# Designing a nanobody against an Ideonella sakaiensis carrier domain

The starting design is a 119-residue nanobody modelled against a carrier domain-containing protein from Ideonella sakaiensis.

Target: METARAWLDRVAEEDFGAGLAGLPEDAKLRDHGLDSLDVLELTMAVEDAFGCEIDDAEVGDIDNVTVGRMLDLLERHAGLRRA

Starting nanobody: QVQLVESGGGLVQPGGSLRLSCAASGFTLSDTNSYWVRQAPGKGPEWLSHMDAGGGRIKYTDSVKGRFTISRDNAKNTLYLQMNSLKPDDTAVYYCVARTRGRHRPDYWGQGTQVTVSS

Modelled complex:
Amino acid sequence: METARAWLDRVAEEDFGAGLAGLPEDAKLRDHGLDSLDVLELTMAVEDAFGCEIDDAEVGDIDNVTVGRMLDLLERHAGLRRA
Amino acid sequence: QVQLVESGGGLVQPGGSLRLSCAASGFTLSDTNSYWVRQAPGKGPEWLSHMDAGGGRIKYTDSVKGRFTISRDNAKNTLYLQMNSLKPDDTAVYYCVARTRGRHRPDYWGQGTQVTVSS
């Protein structure tokens, strides 16, 4: 089974062309090739992959979503081990 | 050439309604993920609503849920945003955005239409 980190790094690279591997958890996605609409699509990709629903409140400020926030969402909704 | 043109903005009183249109040319909207985004003075862009290419997935940001409705008329290649129960905080320039499916595809943005909600 993929960890949450592995899933995130793979999907960001494969679907969005964004290299997140090795970034600290406080790295903002917008600083690494994912604009706010990309982040919205990434959260929907989580919903599609794991059959869940993620509220906007859980995402927070979409312009400031971090690697760590995405890992939190994956742990919570997909049940994946973090790393 | 690819073009998105928003229309339907204007001045409206609090509690009023407006319907925004976004006419696409040069590509087919139903092949794209479509979004409505707004930008208030001095603020960054705020996404409001999303419709996927197939039209089956629709999403709204919390601040507009229940008040705004996204729709698309594929025959007219036009995206719409019905805005009800408008508040002064809804004052912004409203943009439609189309994003083709696949990696590294560019966004297409309209030039925007001004919505002003004021007494």

The nanobody sits across a target helix carrying L37, L40, E41, M44, E47 and D48, while its CDR3 reaches toward the target's D35 and E13. Residues are numbered sequentially along each chain, not by an antibody scheme. All structures and outcomes here come from computer prediction, with nothing measured in a laboratory. Each trial changes the nanobody and is compared with the running best.

## The central helix and its acidic neighbours

What happens when Y35D and R57I are made together? In CDR1, Y35 lies against the target's L37, L40 and E41 and hydrogen-bonds to E41. In CDR2, R57 rests on the target's M44 and forms salt bridges with E47 and D48.

The variant ranks far worse, with no reliable binding arrangement. Adding a negative charge and removing a positive one probably both clash with this acidic surface, though the trial cannot separate them.

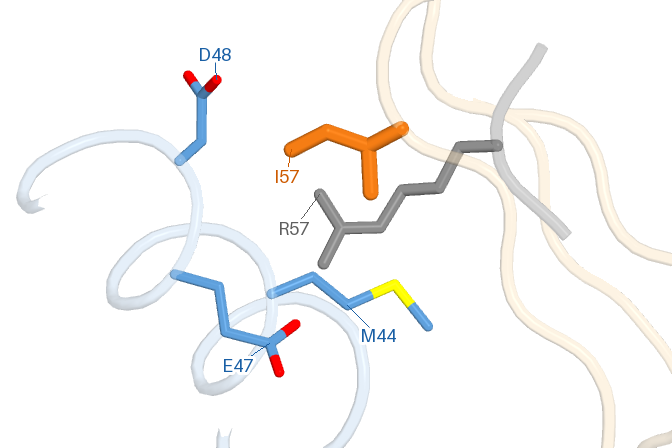
R57I near the target's M44, E47 and D48, with the old side chain gray, the new one orange and target residues blue. Each close-up shows one of several predicted models, with close polar atoms joined by dashes; the discussion ignores those that don't recur across predictions.

How do L29I and R103P fare? L29 in CDR1 has no lasting target contact. R103 in CDR3 binds the side chain and backbone of the target's E13 and touches G17.

Computed binding is essentially unchanged, and the starting design stays. The proline only grazes the target from E14 to G17, and I29 makes no lasting contact either. The link to E13 therefore seems dispensable here.

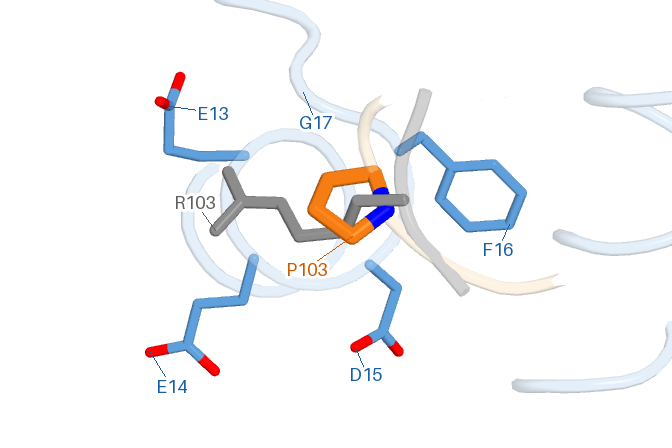
R103P with the target's E13 through G17.

What about K59R with R99F? K59 in CDR2 lies over the target's L40 and M44 and pairs with E47. R99 in CDR3 pairs with the target's D35 and D38 and leans on L37.

The pair is predicted to destabilize the complex greatly, leaving no dependable pose. Phenylalanine cannot balance the aspartates' charge, a plausible cause, but the larger arginine at 59 may also contribute.

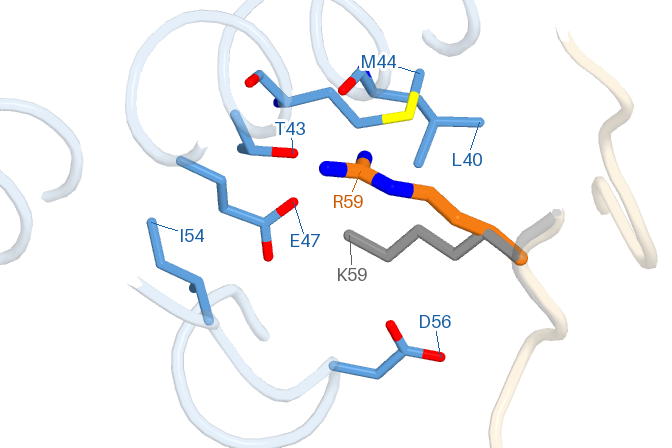
K59R, laid onto the earlier design's pose, near the target's L40, M44, E47 and D56.

What follows from Y35F and H104R? Y35 covers the target's L37, L40 and E41, with its hydroxyl bonded to E41. H104 in CDR3 has no regular target partner.

Computed binding goes up, and both changes enter the running best. F35 covers the same residues without the hydrogen bond, while R104 finds no steady partner. A less polar ring may suit the leucines, or extra positive charge may attract the target from a distance.

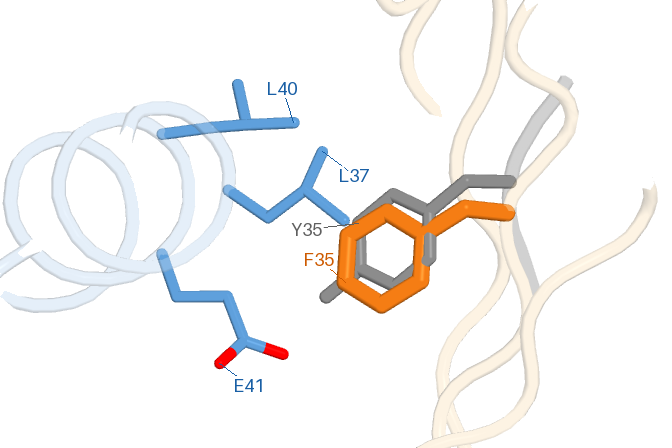
Y35F against the target's L37, L40 and E41.

What does R99K do alone? The arginine links the target's D35 and D38 beside L37.

This change is predicted to boost binding and is kept. Lysine preserves those contacts. Elsewhere, the binder's N33 meets the target's E41, V97 touches L37 and K59 pairs with D56, although the binder's D62 loses its backbone bond to D56. The smaller charged tip may let neighbouring residues settle closer.

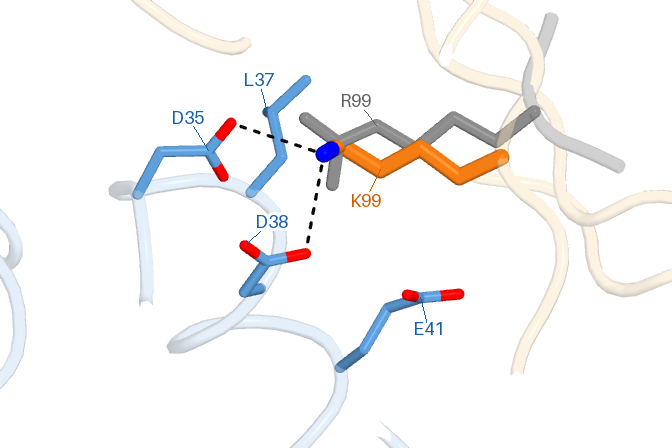
R99K among the target's D35, L37, D38 and E41.

How does F35Y combine with R101P? F35 sits on the target's L37, L40 and E41, and R101 in CDR3 now forms a salt bridge with the target's D15.

The design ranks far worse. Tyrosine regains its hydrogen bond to E41, but the binder's N33 loses hold of that glutamate, K59 leaves the target's L40, and P101 has no stable contact. The hydroxyl may compete with N33, though the proline could share responsibility.

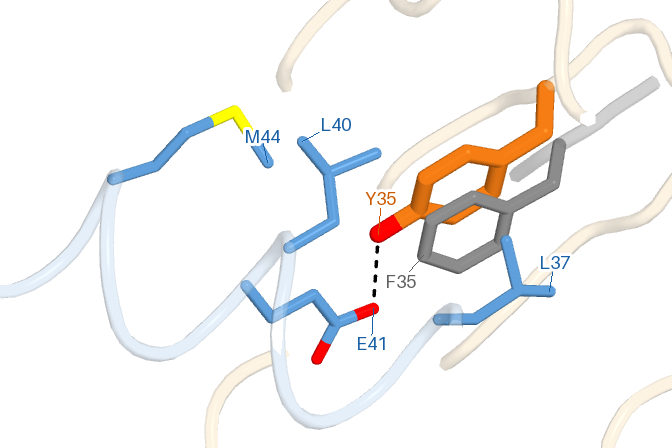
F35Y beside the target's L37, L40, E41 and M44.

What is the effect of F35K, which puts a positive charge where the ring meets the target's L37, L40 and E41?

Computed binding goes down sharply, and no trustworthy pose emerges. Despite the nearby glutamate, lysine is probably a poor cover for the leucines. The target's overall negative charge does not make every site suitable for a cation.

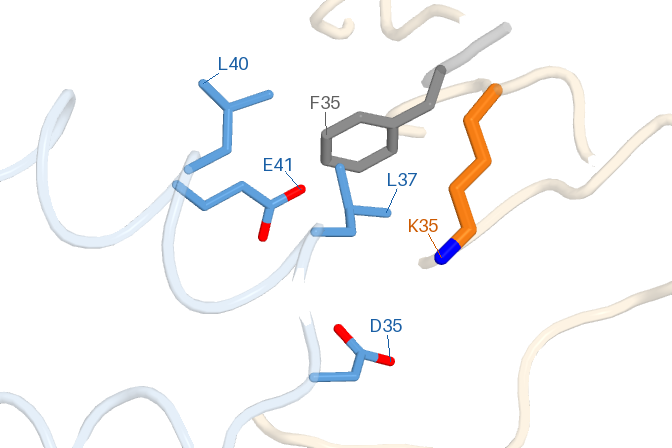
F35K near the target's D35, L37, L40 and E41.

What comes of F35L with R57L? F35 spans the target's L37, L40 and E41, while R57 touches M44 and pairs with E47 and D48.

These changes are predicted to diminish binding greatly. L35 only brushes its patch, and L57 touches D48 with no charge to offer. The binder's H50 and K99 gain contact with the target's E41, but its V37 and V97 come off L37. Reduced coverage and lost salt bridges could each matter.

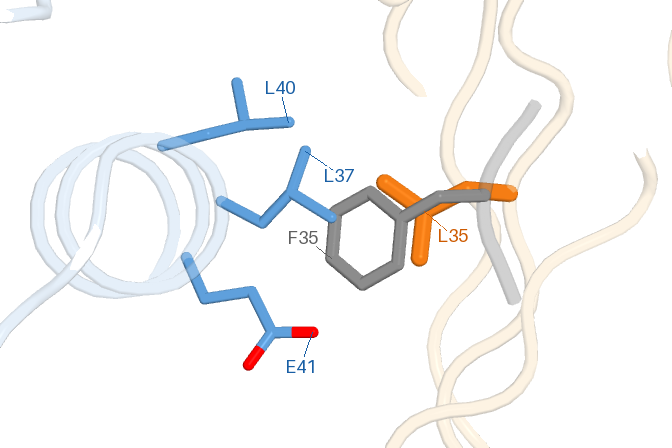
F35L with the target's L37, L40 and E41.

## CDR3 and the edge of the site

What happens with P106S, at a CDR3 position that has no persistent target contact?

The variant ranks far better and becomes the running best. Serine makes no persistent contact either, but the binder's R101 gains a salt bridge with the target's E41, and R103 binds E14 through both backbone and side chain. Removing proline's backbone constraint probably lets the loop fit more closely.

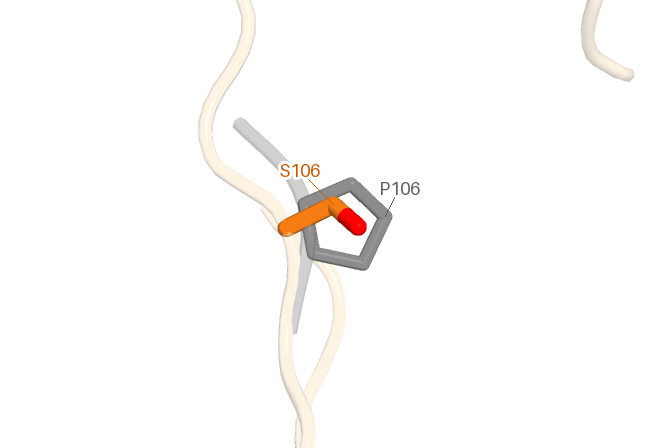
P106S, with no target residue close enough to be drawn.

How do G102D and R105K affect this loop? G102 shares a backbone hydrogen bond with the target's D15. R105 pairs with the target's D38, rests on F16 and bonds to the backbones of F16 and G33.

Computed binding goes down steeply. Neither new residue holds a contact, and the binder's R103 loses its bonds to the target's E14. Aspartate may be repelled or distort the loop, while lysine lacks arginine's broad hydrogen-bonding tip. Either could explain the drop.

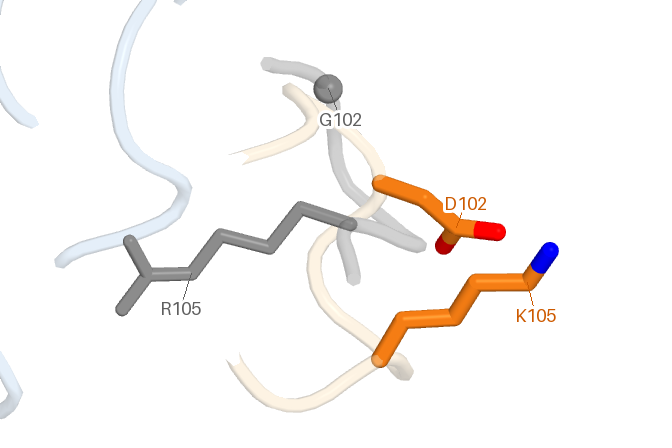
R105K and G102D, with the old binder laid onto the new pose and no target residue near enough to draw.

What results from R101P with D107T? R101 touches the target's D15 and F16 and forms salt bridges with D15 and E41. D107 in CDR3 sits near the like charges of the target's D35 and D38.

The pair is predicted to stabilize the complex, and both changes are carried forward. P101 gives up the arginine's contacts, and T107 just skims D35. The binder's K59 switches from the target's D56 to E47, while T61 and D62 bond to D56. Relief of repulsion at 107 is a plausible benefit, though it is not isolated. R101P also appeared in a much poorer variant, so its own effect remains unclear.

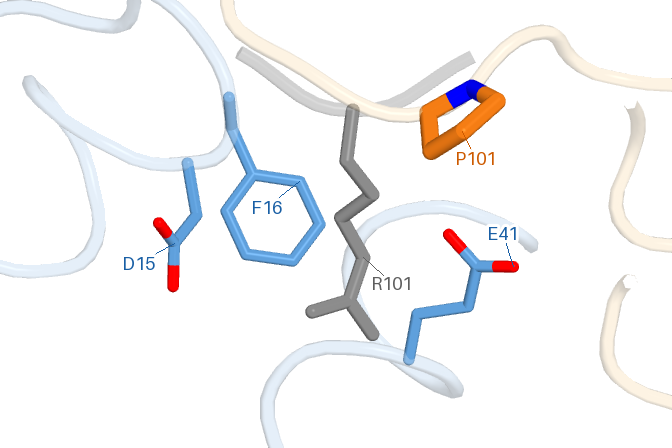
R101P near the target's D15, F16 and E41.

## CDR2 and the pocket around L37

What does K59Y do, replacing the lysine that lies on the target's M44 and pairs with E47?

It is predicted to destabilize the complex severely, with no convincing pose. Tyrosine could in principle cover methionine, but it removes the charge and adds bulk where a slender chain seems to fit.

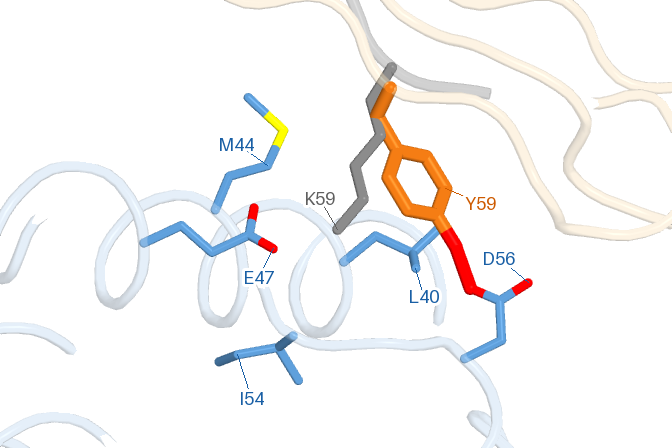
K59Y near the target's L40, M44, E47, I54 and D56.

How do F35L and V97W work together? F35 covers the target's L37, L40 and E41, and V97 in CDR3 also touches L37.

The design ranks far worse. L35 reaches only L37, W97 grazes the target's S36, and the binder's V37 loses L37. The binder's H50 and K65 find new contacts, but apparently extra bulk at 97 cannot replace the ring at 35, and it may crowd the pocket.

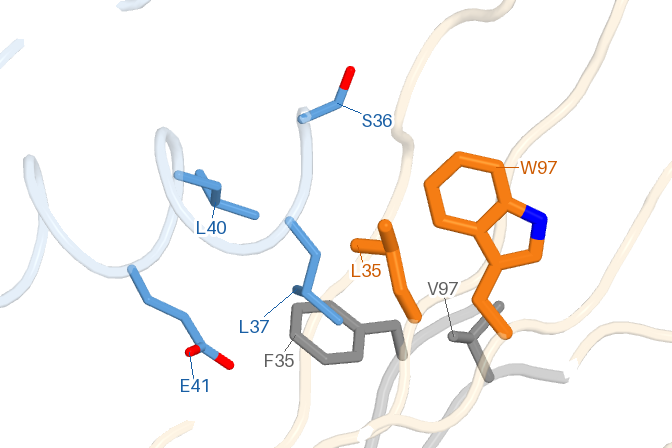
F35L and V97W around the target's S36, L37, L40 and E41.

What if R57K and K99R exchange the basic side chains? R57 contacts the target's M44, E47 and D48, and K99 contacts D35, D38 and L37.

Computed binding goes down a long way, despite the unchanged total charge. K57 keeps only D48. R99 retains the lysine's partners, but the binder's V37 and V97 slip off L37. This fits the earlier preference for lysine at 99 and suggests that 57 needs arginine's reach.

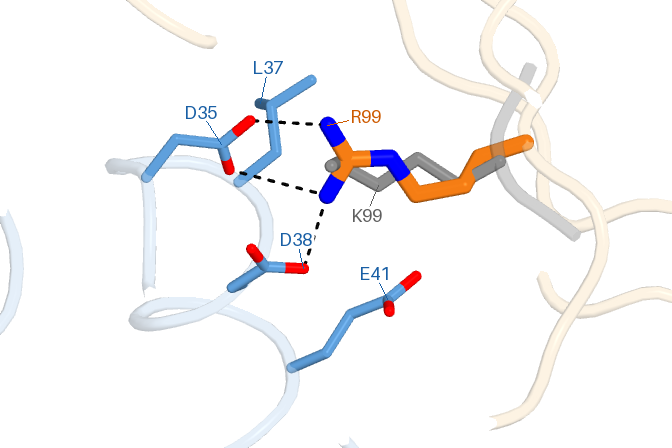
K99R among the target's D35, L37, D38 and E41.

How does K99N fare where lysine pairs with the target's D35 and D38 and touches L37?

It is predicted to diminish binding drastically, and no well-defined pose remains. Asparagine is polar but short and neutral, so this single change points to a need for a long, positive side chain.

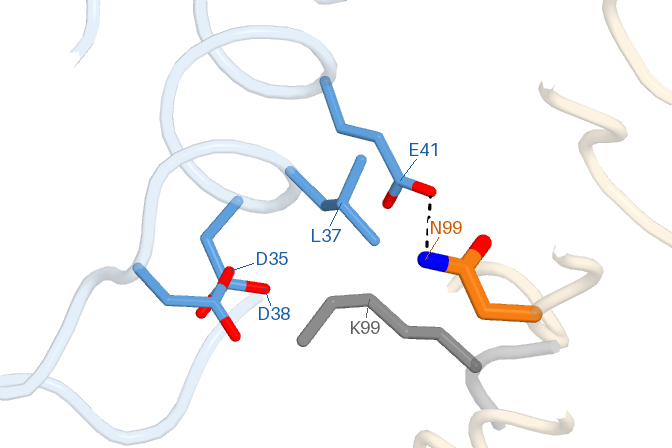
K99N near the target's D35, L37, D38 and E41.

What about H50K in CDR2? The histidine lies against the target's E41 and M44 and hydrogen-bonds to E41.

The variant ranks worse. Lysine still touches both residues, but loses the hydrogen bond and forms no salt bridge. The compact ring probably positions its polar atom better.

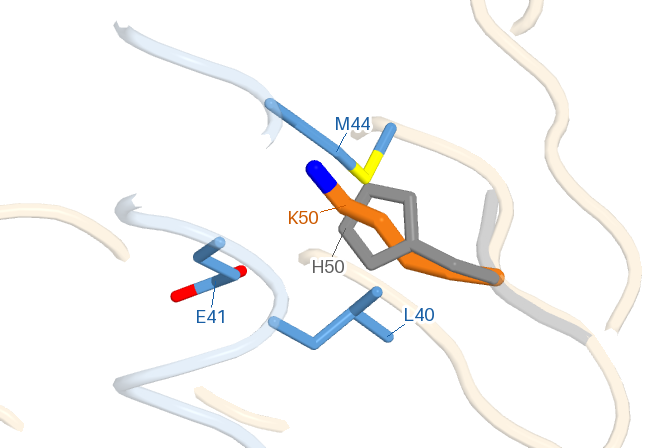
H50K beside the target's L40, E41 and M44.

What follows when K59Q alters the residue spanning the target's M44 and E47?

Computed binding goes down heavily. Glutamine keeps M44 but loses the salt bridge, and the binder's H50 lets go of the target's E41, though R105 gains bonds to the target backbone. Since glutamine is also slender, the missing charge is the likely cause.

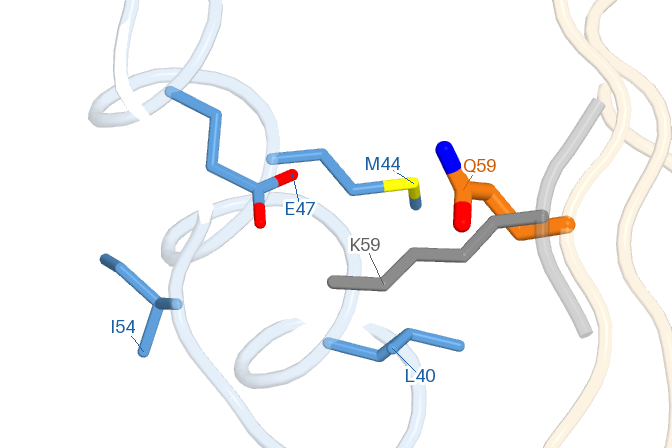
K59Q with the target's L40, M44, E47 and I54.

What does R57I do by itself to the contacts with the target's M44, E47 and D48?

It is predicted to destabilize the complex greatly. Isoleucine scarcely reaches D48. The binder's V37, W47 and H50 also lose interactions with the target's L37, I62 and E41, respectively, suggesting that the arginine helps seat the whole face.

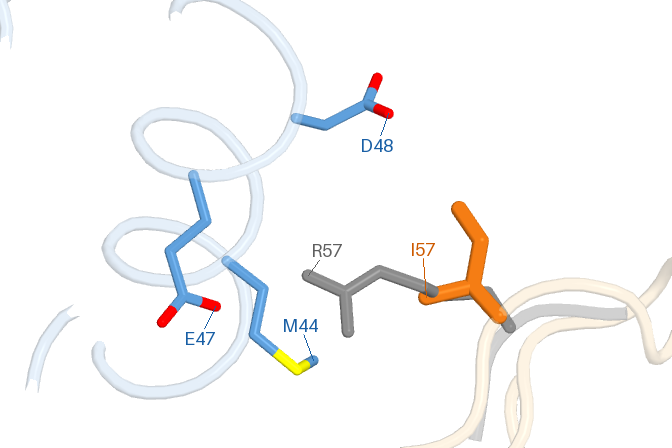
R57I near the target's M44, E47 and D48.

How do F35N and K99N behave together? F35 covers the target's L37, L40 and E41, while K99 pairs with D35 and D38 beside L37.

The design ranks far worse and has no credible pose. K99N alone already did this, so the trial says little about asparagine at 35.

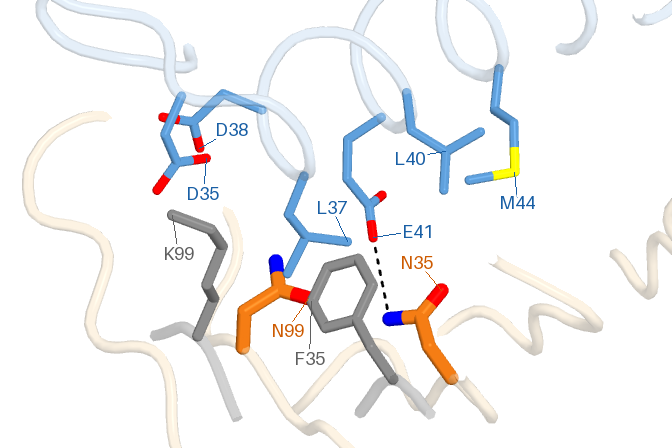
F35N and K99N near the target's D35, L37, D38, L40, E41 and M44.

## What the target asks of a binder

The best design overall carries Y35F, R99K, R101P, H104R, P106S and D107T. It ranks far better than the start and has a confidently predicted interface.

Final nanobody: QVQLVESGGGLVQPGGSLRLSCAASGFTLSDTNSFWVRQAPGKGPEWLSHMDAGGGRIKYTDSVKGRFTISRDNAKNTLYLQMNSLKPDDTAVYYCVAKTPGRRRSTYWGQGTQVTVSS

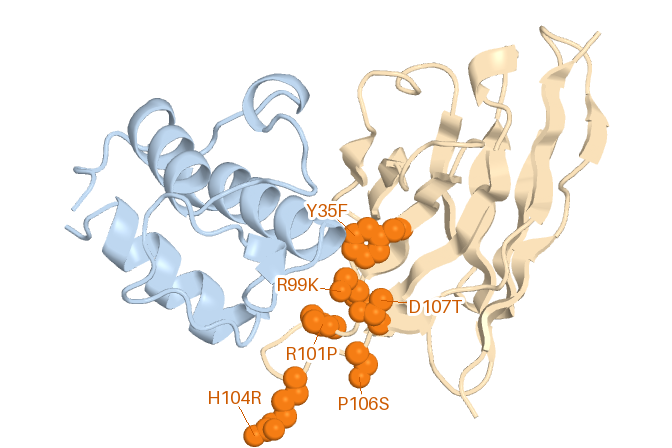
The whole final complex, with the target pale blue, the binder pale orange and side chains that differ from the start as orange spheres.

The predictions favor a hydrophobic centre surrounded by well-placed positive charges. At the centre, the binder's F35 covers the target's L37 and L40, supported by V37, W47 and V97, while N33 and H50 hydrogen-bond to the target's E41. Around it, they favor arginine at binder position 57 for E47 and D48, lysine at 59 for E47, and lysine at 99 for D35 and D38. In CDR3 they favor serine over proline at 106 and, less certainly, arginine at 105, glycine at 102 and a neutral residue at 107.

They disfavor neutral replacements at 57, 59 and 99, lysine at 35 or 50, and probably a smaller side chain at 35 or bulk at 97. Arginine and lysine should not be assumed interchangeable, because reach and shape appear to matter alongside charge.